# Side-chain choices for a nanobody against a Zobellviridae protein

An exposed strand beside a helix poses two chemical problems: backbone groups need hydrogen-bond partners, and a mixture of greasy and charged side chains needs compatible neighbours. The target here, a coil-containing protein from unclassified Zobellviridae, offers such a site.

Target sequence: MNGESIVNYLVGYANELCLVTGWDLETTTNPDNVHILFKCDNYAMGTSIDLDSAGACLMSACDMLDEVVVDFTKELKERGIEH

Starting nanobody: EVQLVESGGGLVQAGDSLRLSCTASGRTSDIYGMAWFRQAPGKEREFVSVIYLSLGKTDYADSVRGRFSISADSAKNTVYLQMNSLKPEDTAVYYCAVILERRTPNYTNILLELHWGQGTQVTVSS

Backbone model:
Amino acid sequence: MNGESIVNYLVGYANELCLVTGWDLETTTNPDNVHILFKCDNYAMGTSIDLDSAGACLMSACDMLDEVVVDFTKELKERGIEH
Amino acid sequence: EVQLVESGGGLVQAGDSLRLSCTASGRTSDIYGMAWFRQAPGKEREFVSVIYLSLGKTDYADSVRGRFSISADSAKNTVYLQMNSLKPEDTAVYYCAVILERRTPNYTNILLELHWGQGTQVTVSS
Repeated sequence: MNGESIVNYLVGYANELCLVTGWDLETTTNPDNVHILFKCDNYAMGTSIDLDSAGACLMSACDMLDEVVVDFTKELKERGIEH
Repeated sequence: EVQLVESGGGLVQAGDSLRLSCTASGRTSDIYGMAWFRQAPGKEREFVSVIYLSLGKTDYADSVRGRFSISADSAKNTVYLQMNSLKPEDTAVYYCAVILERRTPNYTNILLELHWGQGTQVTVSS
């Protein structure tokens, strides 16, 4: 899977997570990585995913995004912001 | 808590320049970046420019690219917006914003939080 295909897959996966959560998504693609940032109210949380690593194990890259969703949900709930 | 003080707004003629500044005080150790937004009468608040302090990376809205320049003095926690070749459509209240990094209890991911200043009026007459 080439770099463009990896980025498209991860951005698509992140978009599906946003459909469930109701959050906004911001992405930035660089030659070696993609930055994925989830946004809600005045808060955001995200991660940078190395494209070589994602190409080797796409499931691990998706697990990184799942972890961000779990952590961001917890932080928003502690601040009184629920979906 | 962080506090923001904007200055430099005013009334100018088309083609003039203005320089806005914004100084952050209080809990400033968590500042990741500083930004400018603007809101014209009857319109939604829109992004103008941002600077990320650690790397010095900047970005601009297309409508101001090439005319506006953002810079920072990180020792003073101050951001500047140099606005050149001003047009009547640049008329707006300009808001400073800070982007704070907050560490989560488990240190796994970093939370970003946006805080707003009170705004400064810029009016460009034709």

All structures and binding effects come from computer models, with nothing measured. Residues are numbered sequentially along each chain, without an antibody numbering scheme.

The starting binder uses its CDR3 loop to meet target N42 to M45 and the helix carrying D71, F72, E75 and R79. Every substitution is in the binder, and each mutant is compared with its parent, the best design so far.

1. What does T104->D/N109->L/I110->M/L112->T do? Predicted binding is much weaker. In the parent, T104 rests against target E75, which an aspartate might repel, and N109 donates a hydrogen bond to target D71, which leucine cannot do. The mutant has no reliable pose, so these explanations remain inferences.

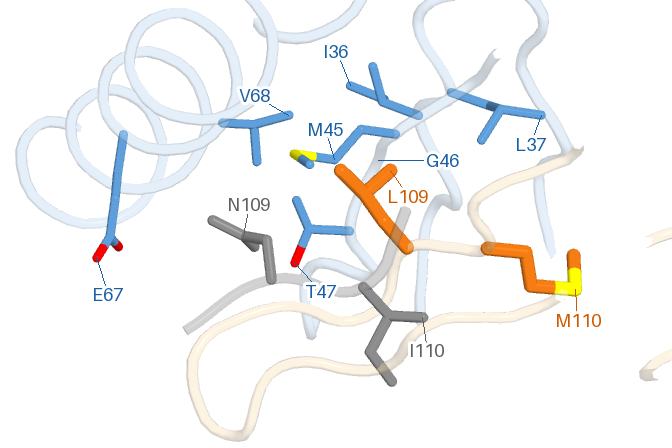
N109->L and I110->M are overlaid on the parent's pose near target M45, G46 and V68, with old side chains gray, new ones orange and target residues blue. Only one of the repeated predictions is pictured each time, with dashes for its possible hydrogen bonds; the discussion ignores those that don't recur across predictions.

2. How does T104->S/I110->V/E113->S/L114->M fare? The predicted effect is strongly negative. Three side chains shrink, including those touching target E75 and Y43, and L114 beside target N42 becomes more flexible. Lost surface contact is plausible, but the model cannot place the mutant with confidence.

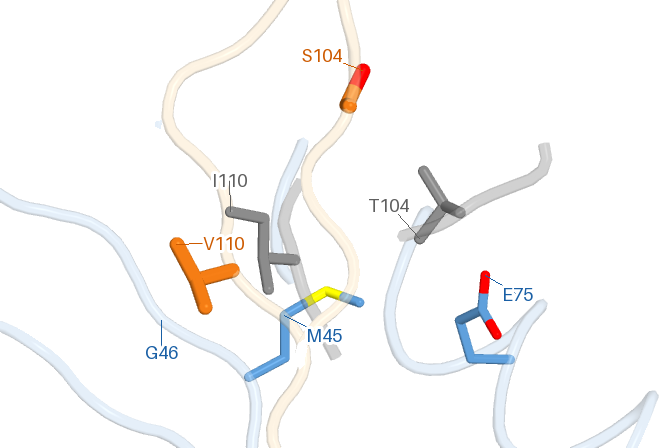
I110->V and T104->S are shown with target M45, G46 and E75.

3. What follows from R102->S/L111->Y/L112->Y? The modelled interaction gets weaker, and the pose is uncertain. Serine removes a positive charge near target R79, which ought to be welcome. However, L111 sits among target Y43, M45, F72, E75 and R79, where a larger, hydroxyl-bearing ring may fit poorly.

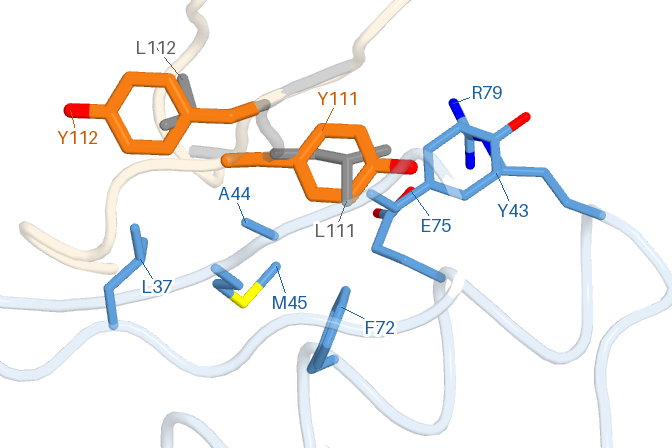
L111->Y and L112->Y appear with target L37, Y43, M45 and F72.

4. What about R102->L/N109->L/L114->F? Predicted binding is stronger, and this mutant becomes the parent. L102 lies against target Y43, and the like-charge pairing with R79 disappears. L109 trades a hydrogen bond for packing against target V68 and D71, while F114 preserves the backbone bond to N42. Binder T108 and I110 gain backbone hydrogen bonds with target T47 and G46, although T104, L111 and L112 each lose some packing. Longer strand pairing and less repulsion probably contribute. N109->L also appeared in mutant 1, so its company matters.

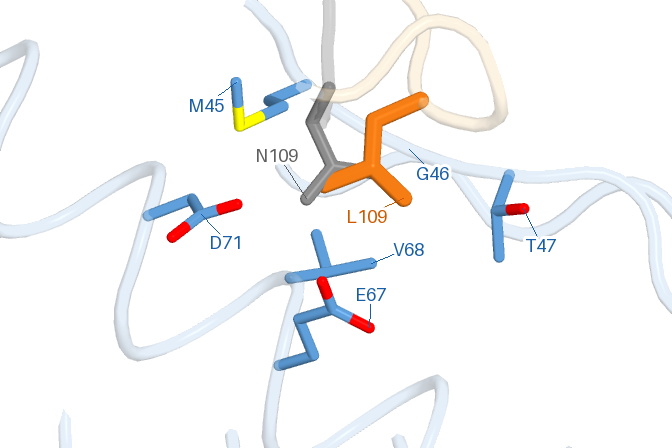
N109->L is shown among target M45, T47, V68 and D71.

5. How does L53->W/S54->G/P105->E/T108->S compare? It is expected to help, and all four substitutions are carried forward. S108 retains the backbone bond to target T47, and binder L109 now also reaches target M45. Positions 53 and 54 in CDR2 make no lasting contact, nor does E105 in this model, so direct contacts explain little of the gain.

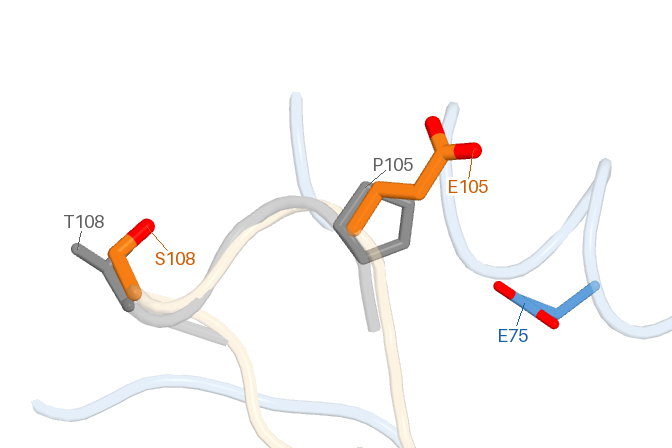
T108->S and P105->E are drawn with target E75.

6. What happens with L102->S/L111->M/F114->T? Predicted binding is far weaker, with no dependable pose. Serine and threonine offer less nonpolar surface to target Y43 and N42. Methionine stays greasy, but may not reproduce leucine's branched fit against target M45, F72 and E75.

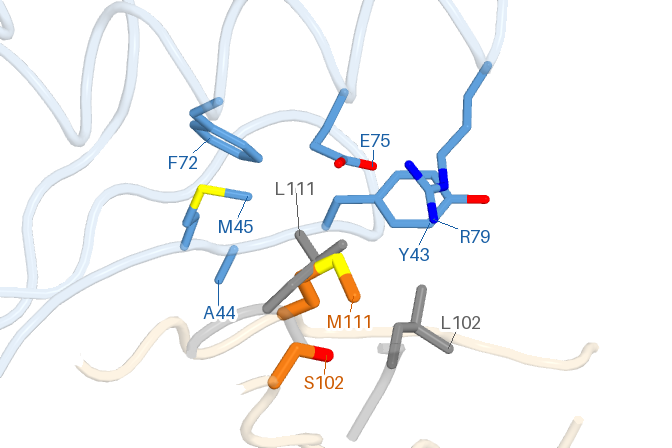
L111->M and L102->S are shown near target Y43, M45 and F72.

7. What is the effect of L102->M/N106->D/L112->K/F114->W? It is predicted to be strongly negative. Parent N106 hydrogen-bonds to target E67, so aspartate would bring two acids together. Lysine would put a charge where L112 meets the nonpolar target L37. Either could matter, but no trustworthy pose is available to check.

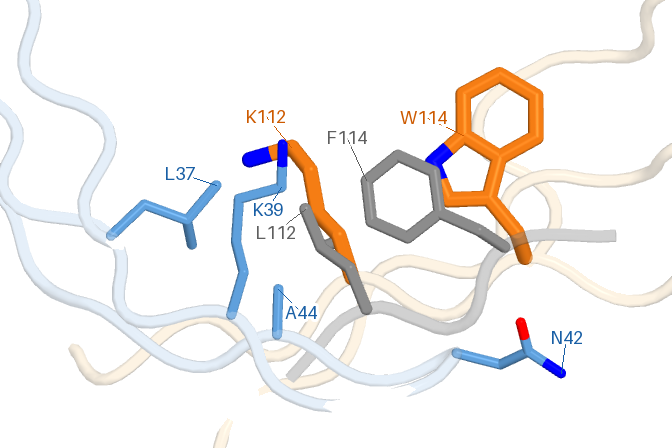
L112->K and F114->W appear beside target L37, K39, N42 and A44.

8. Does K57->E/L111->R/F114->Q change predicted binding? It becomes much weaker, and the binder's placement is unresolved. K57 in CDR2 only grazes target N30. The likelier costs are a charge replacing L111 against target M45 and F72, and the removal of the ring beside target N42.

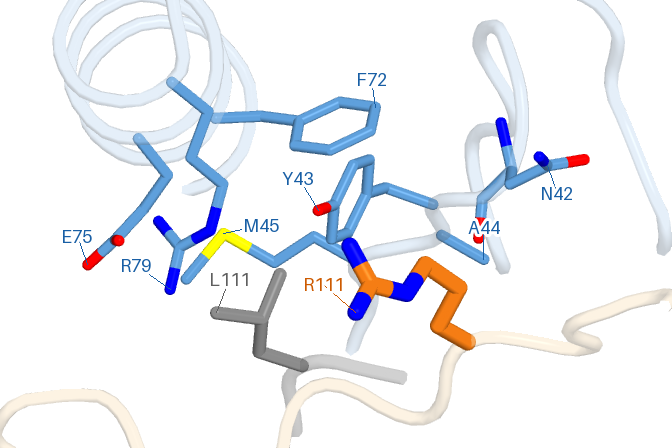
L111->R is overlaid on the parent's pose near target M45, F72, E75 and R79.

9. Where does L102->T/L109->P/F114->P lead? It is expected to hurt badly, and yields no credible pose. Proline restricts the backbone and lacks an amide hydrogen, which could disrupt pairing between position 114 and target N42. It also lacks the reach of L109 across target M45, T47, V68 and D71.

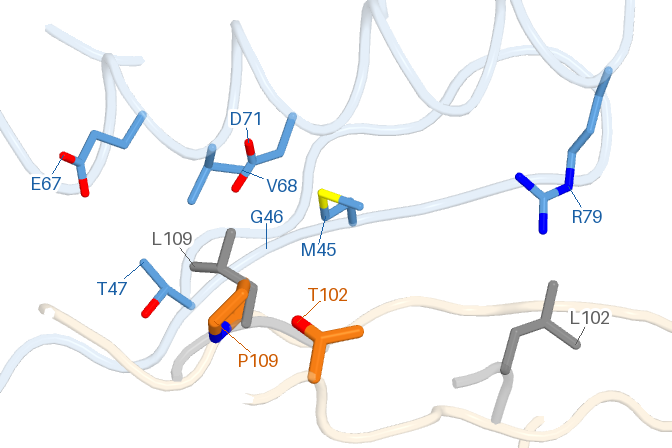
L109->P and L102->T are shown with target M45, V68, D71 and R79.

10. How does L102->D/I110->V/L111->Q perform? The modelled interaction gets far weaker. The leucines covering target Y43, M45 and F72 give way to polar groups, which are costly to strip of water, and valine offers target G46 less surface. With the pose uncertain, the loss cannot be assigned to any one substitution.

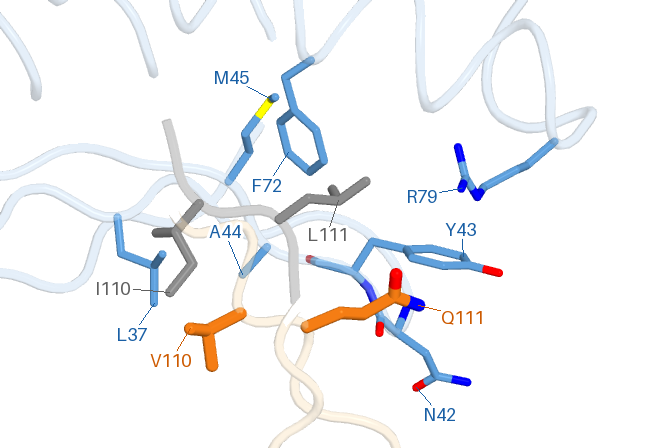
I110->V and L111->Q are overlaid on the parent's pose near target L37, Y43, M45 and F72.

11. What does K57->H/L109->T/I110->L/L112->I bring? The predicted effect is large and negative. Backbone bonds to target G46 and A44 survive, but T109 merely brushes the surface that leucine covered. L110 no longer packs against target G46, and I112 shifts from target L37 to A44. Strand pairing apparently needs well-shaped side chains around it.

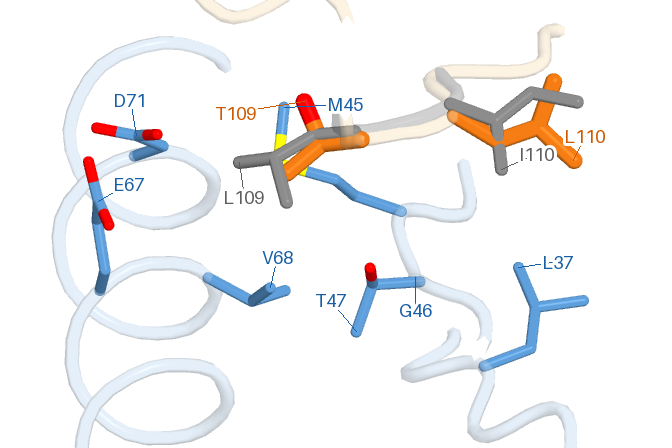
L109->T and I110->L are drawn with target M45, G46, T47 and V68.

12. And K57->L/N106->D/L111->Q/L112->V? Predicted binding is much weaker, and no pose is convincing. Two substitutions recur: an acid facing target E67 and a polar amide against target M45 and F72. The shorter valine may also fall short of target L37.

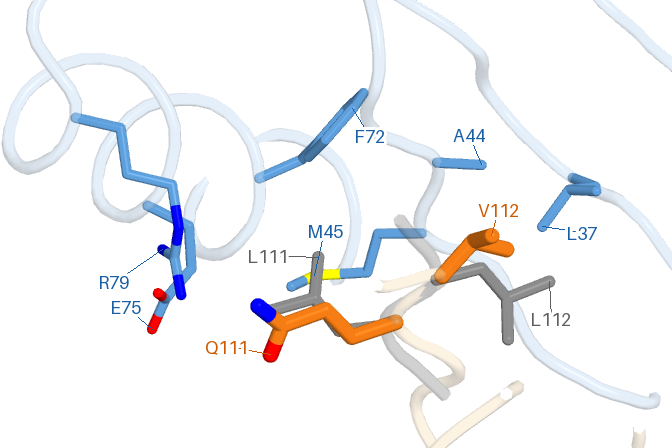
L111->Q and L112->V appear with target L37, A44, M45 and F72.

13. What comes of L55->S/K57->S/R103->P/Y107->P? The modelled interaction gets stronger, making this the new parent. None of the new residues touches the target consistently, and the faint contact of K57 with target N30 is gone. The contacts therefore leave the gain unexplained, though the prolines might stiffen CDR3 in a suitable shape.

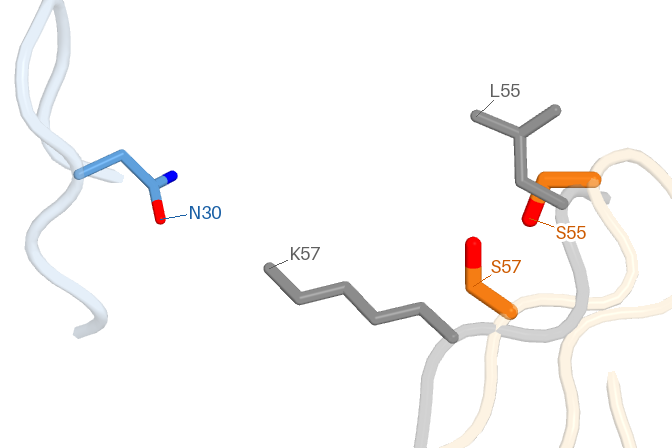
K57->S and L55->S are shown with target N30.

14. How does L109->T/L111->A/E113->N/F114->V turn out? It is expected to hurt. T109 and A111 touch only target M45, abandoning the helix contacts both leucines made. N113 hydrogen-bonds to the backbone of target N42 instead of to Y43, and V114 keeps its backbone bond but loses its packing. The smaller side chains seem to leave too much surface uncovered.

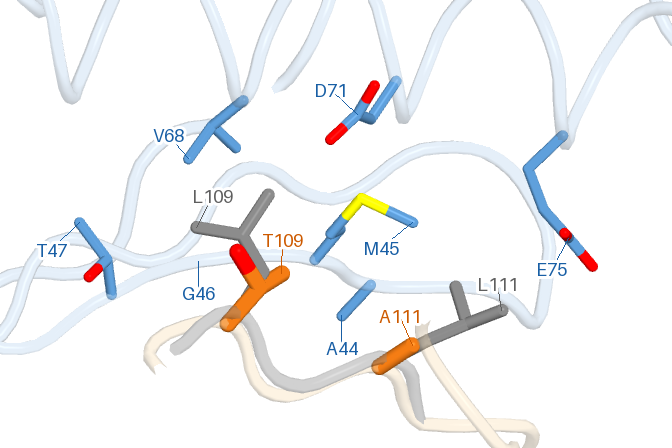
L109->T and L111->A are drawn near target M45, V68, D71 and E75.

15. What does I110->Y/L111->G/L112->T/F114->Y change? Predicted binding is far weaker. Y110 gains a hydrogen bond to target H35 and packing with L37 and T47, but G111 has no side chain to offer M45, F72 and E75. T112 and Y114 retain only backbone bonds, while binder L109 loses target M45 and E113 loses its bond to Y43. The new contacts apparently cannot offset these losses.

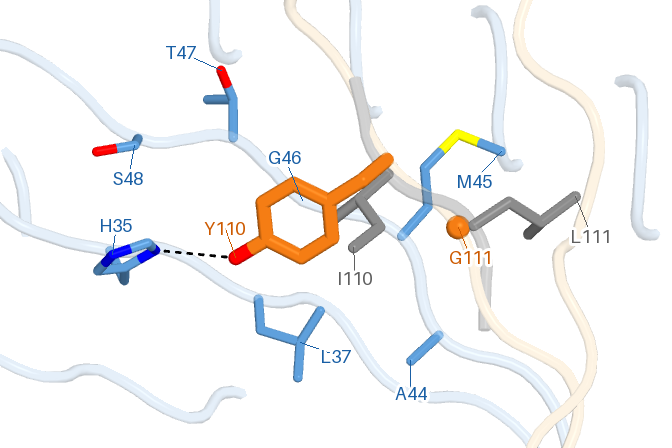
I110->Y and L111->G appear with target H35, L37, M45 and G46.

16. What results from L102->I/E105->V/L112->I? The predicted effect is strongly negative. I102 still meets target Y43, but valine removes the salt bridge that E105 makes with target K74 in this parent. I112 loses target L37, and framework W116 loses its hydrogen bond to target N42. Both charge pairing and leucine's shape may count.

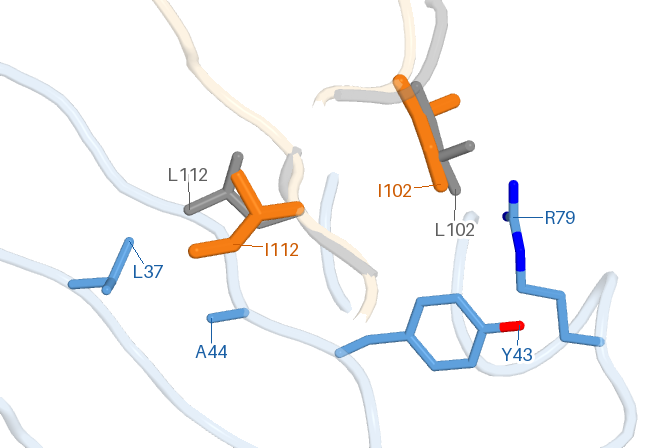
L112->I and L102->I are shown with target L37, Y43, A44 and R79.

17. How does S108->Y/I110->W/L112->R/E113->R behave? The modelled interaction gets much weaker. The backbone bonds persist, W110 spreads across target H35, G46, T47 and S48, and R113 still bonds to target Y43. R112 gives up target L37, but that hardly explains so large a drop. Extra bulk and positive charge may carry costs the contacts do not reveal.

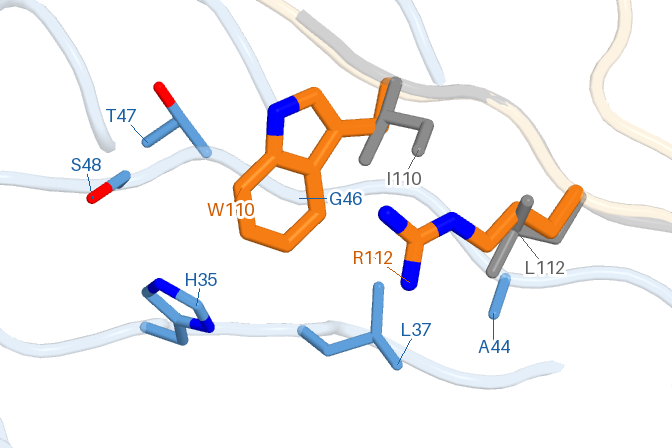
I110->W and L112->R are drawn with target H35, L37, G46 and S48.

18. What does S108->G/L111->R/F114->W produce? Predicted binding is weaker. R111 forms a salt bridge with target E75, but loses F72 and approaches the like-charged R79. W114 adds packing with target K39, Y43 and A44, and G108 keeps its backbone bond. Meanwhile binder L102, N106 and L109 lose contacts with target Y43, E67 and T47, respectively, suggesting a poorer overall fit.

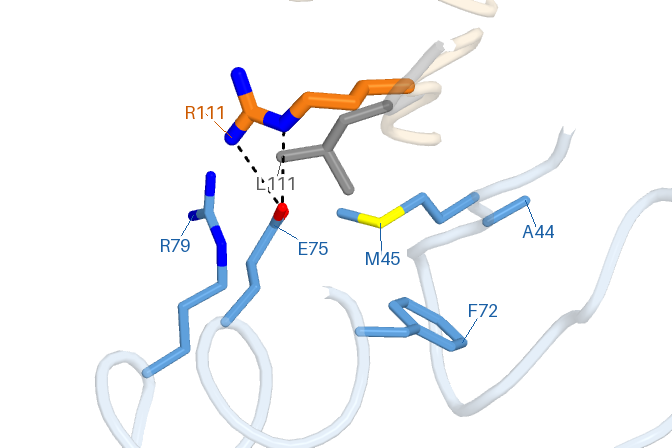
L111->R is shown among target M45, F72, E75 and R79.

The best design is mutant 13, which also carries the substitutions of mutants 4 and 5. Its predicted binding is far stronger than that of the starting nanobody, and its modelled interface is moderately confident.

Final sequence: EVQLVESGGGLVQAGDSLRLSCTASGRTSDIYGMAWFRQAPGKEREFVSVIYWGSGSTDYADSVRGRFSISADSAKNTVYLQMNSLKPEDTAVYYCAVILELPTENPSLILLEFHWGQGTQVTVSS

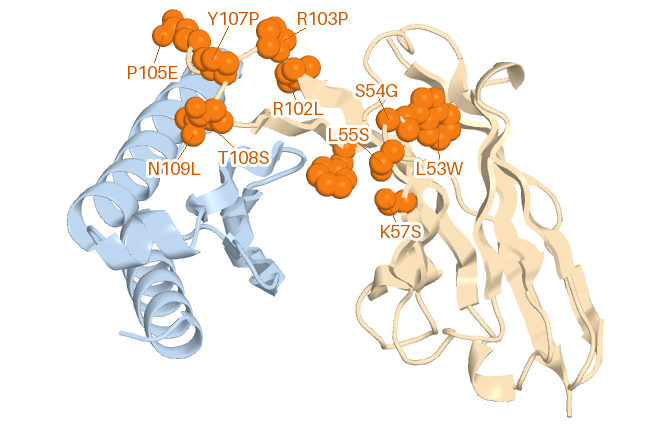
The final complex shows the target in pale blue, the binder in pale orange and side chains that differ from the start as orange spheres.

The predictions favor a CDR3 that pairs with the target strand, with binder 108, 110, 112 and 114 making backbone hydrogen bonds to target T47, G46, A44 and N42. Around this pairing they favor leucine at binder 109 and 111, covering target M45 and the helix at V68 and F72. Leucines at 102 and 112 meet target Y43 and L37, I110 covers G46, and F114 lies against N42. Polar partners complete the interface: binder E105 with target K74, N106 with E67, E113 with Y43, and W116 with N42.

The predictions discourage shrinking or charging the leucines, putting proline in the paired strand, and placing like charges near target E67 or R79. Bulkier rings and leucine-isoleucine swaps in CDR3 also accompany losses once the pairing is established. Because substitutions always came in groups, these preferences are inferences from combinations.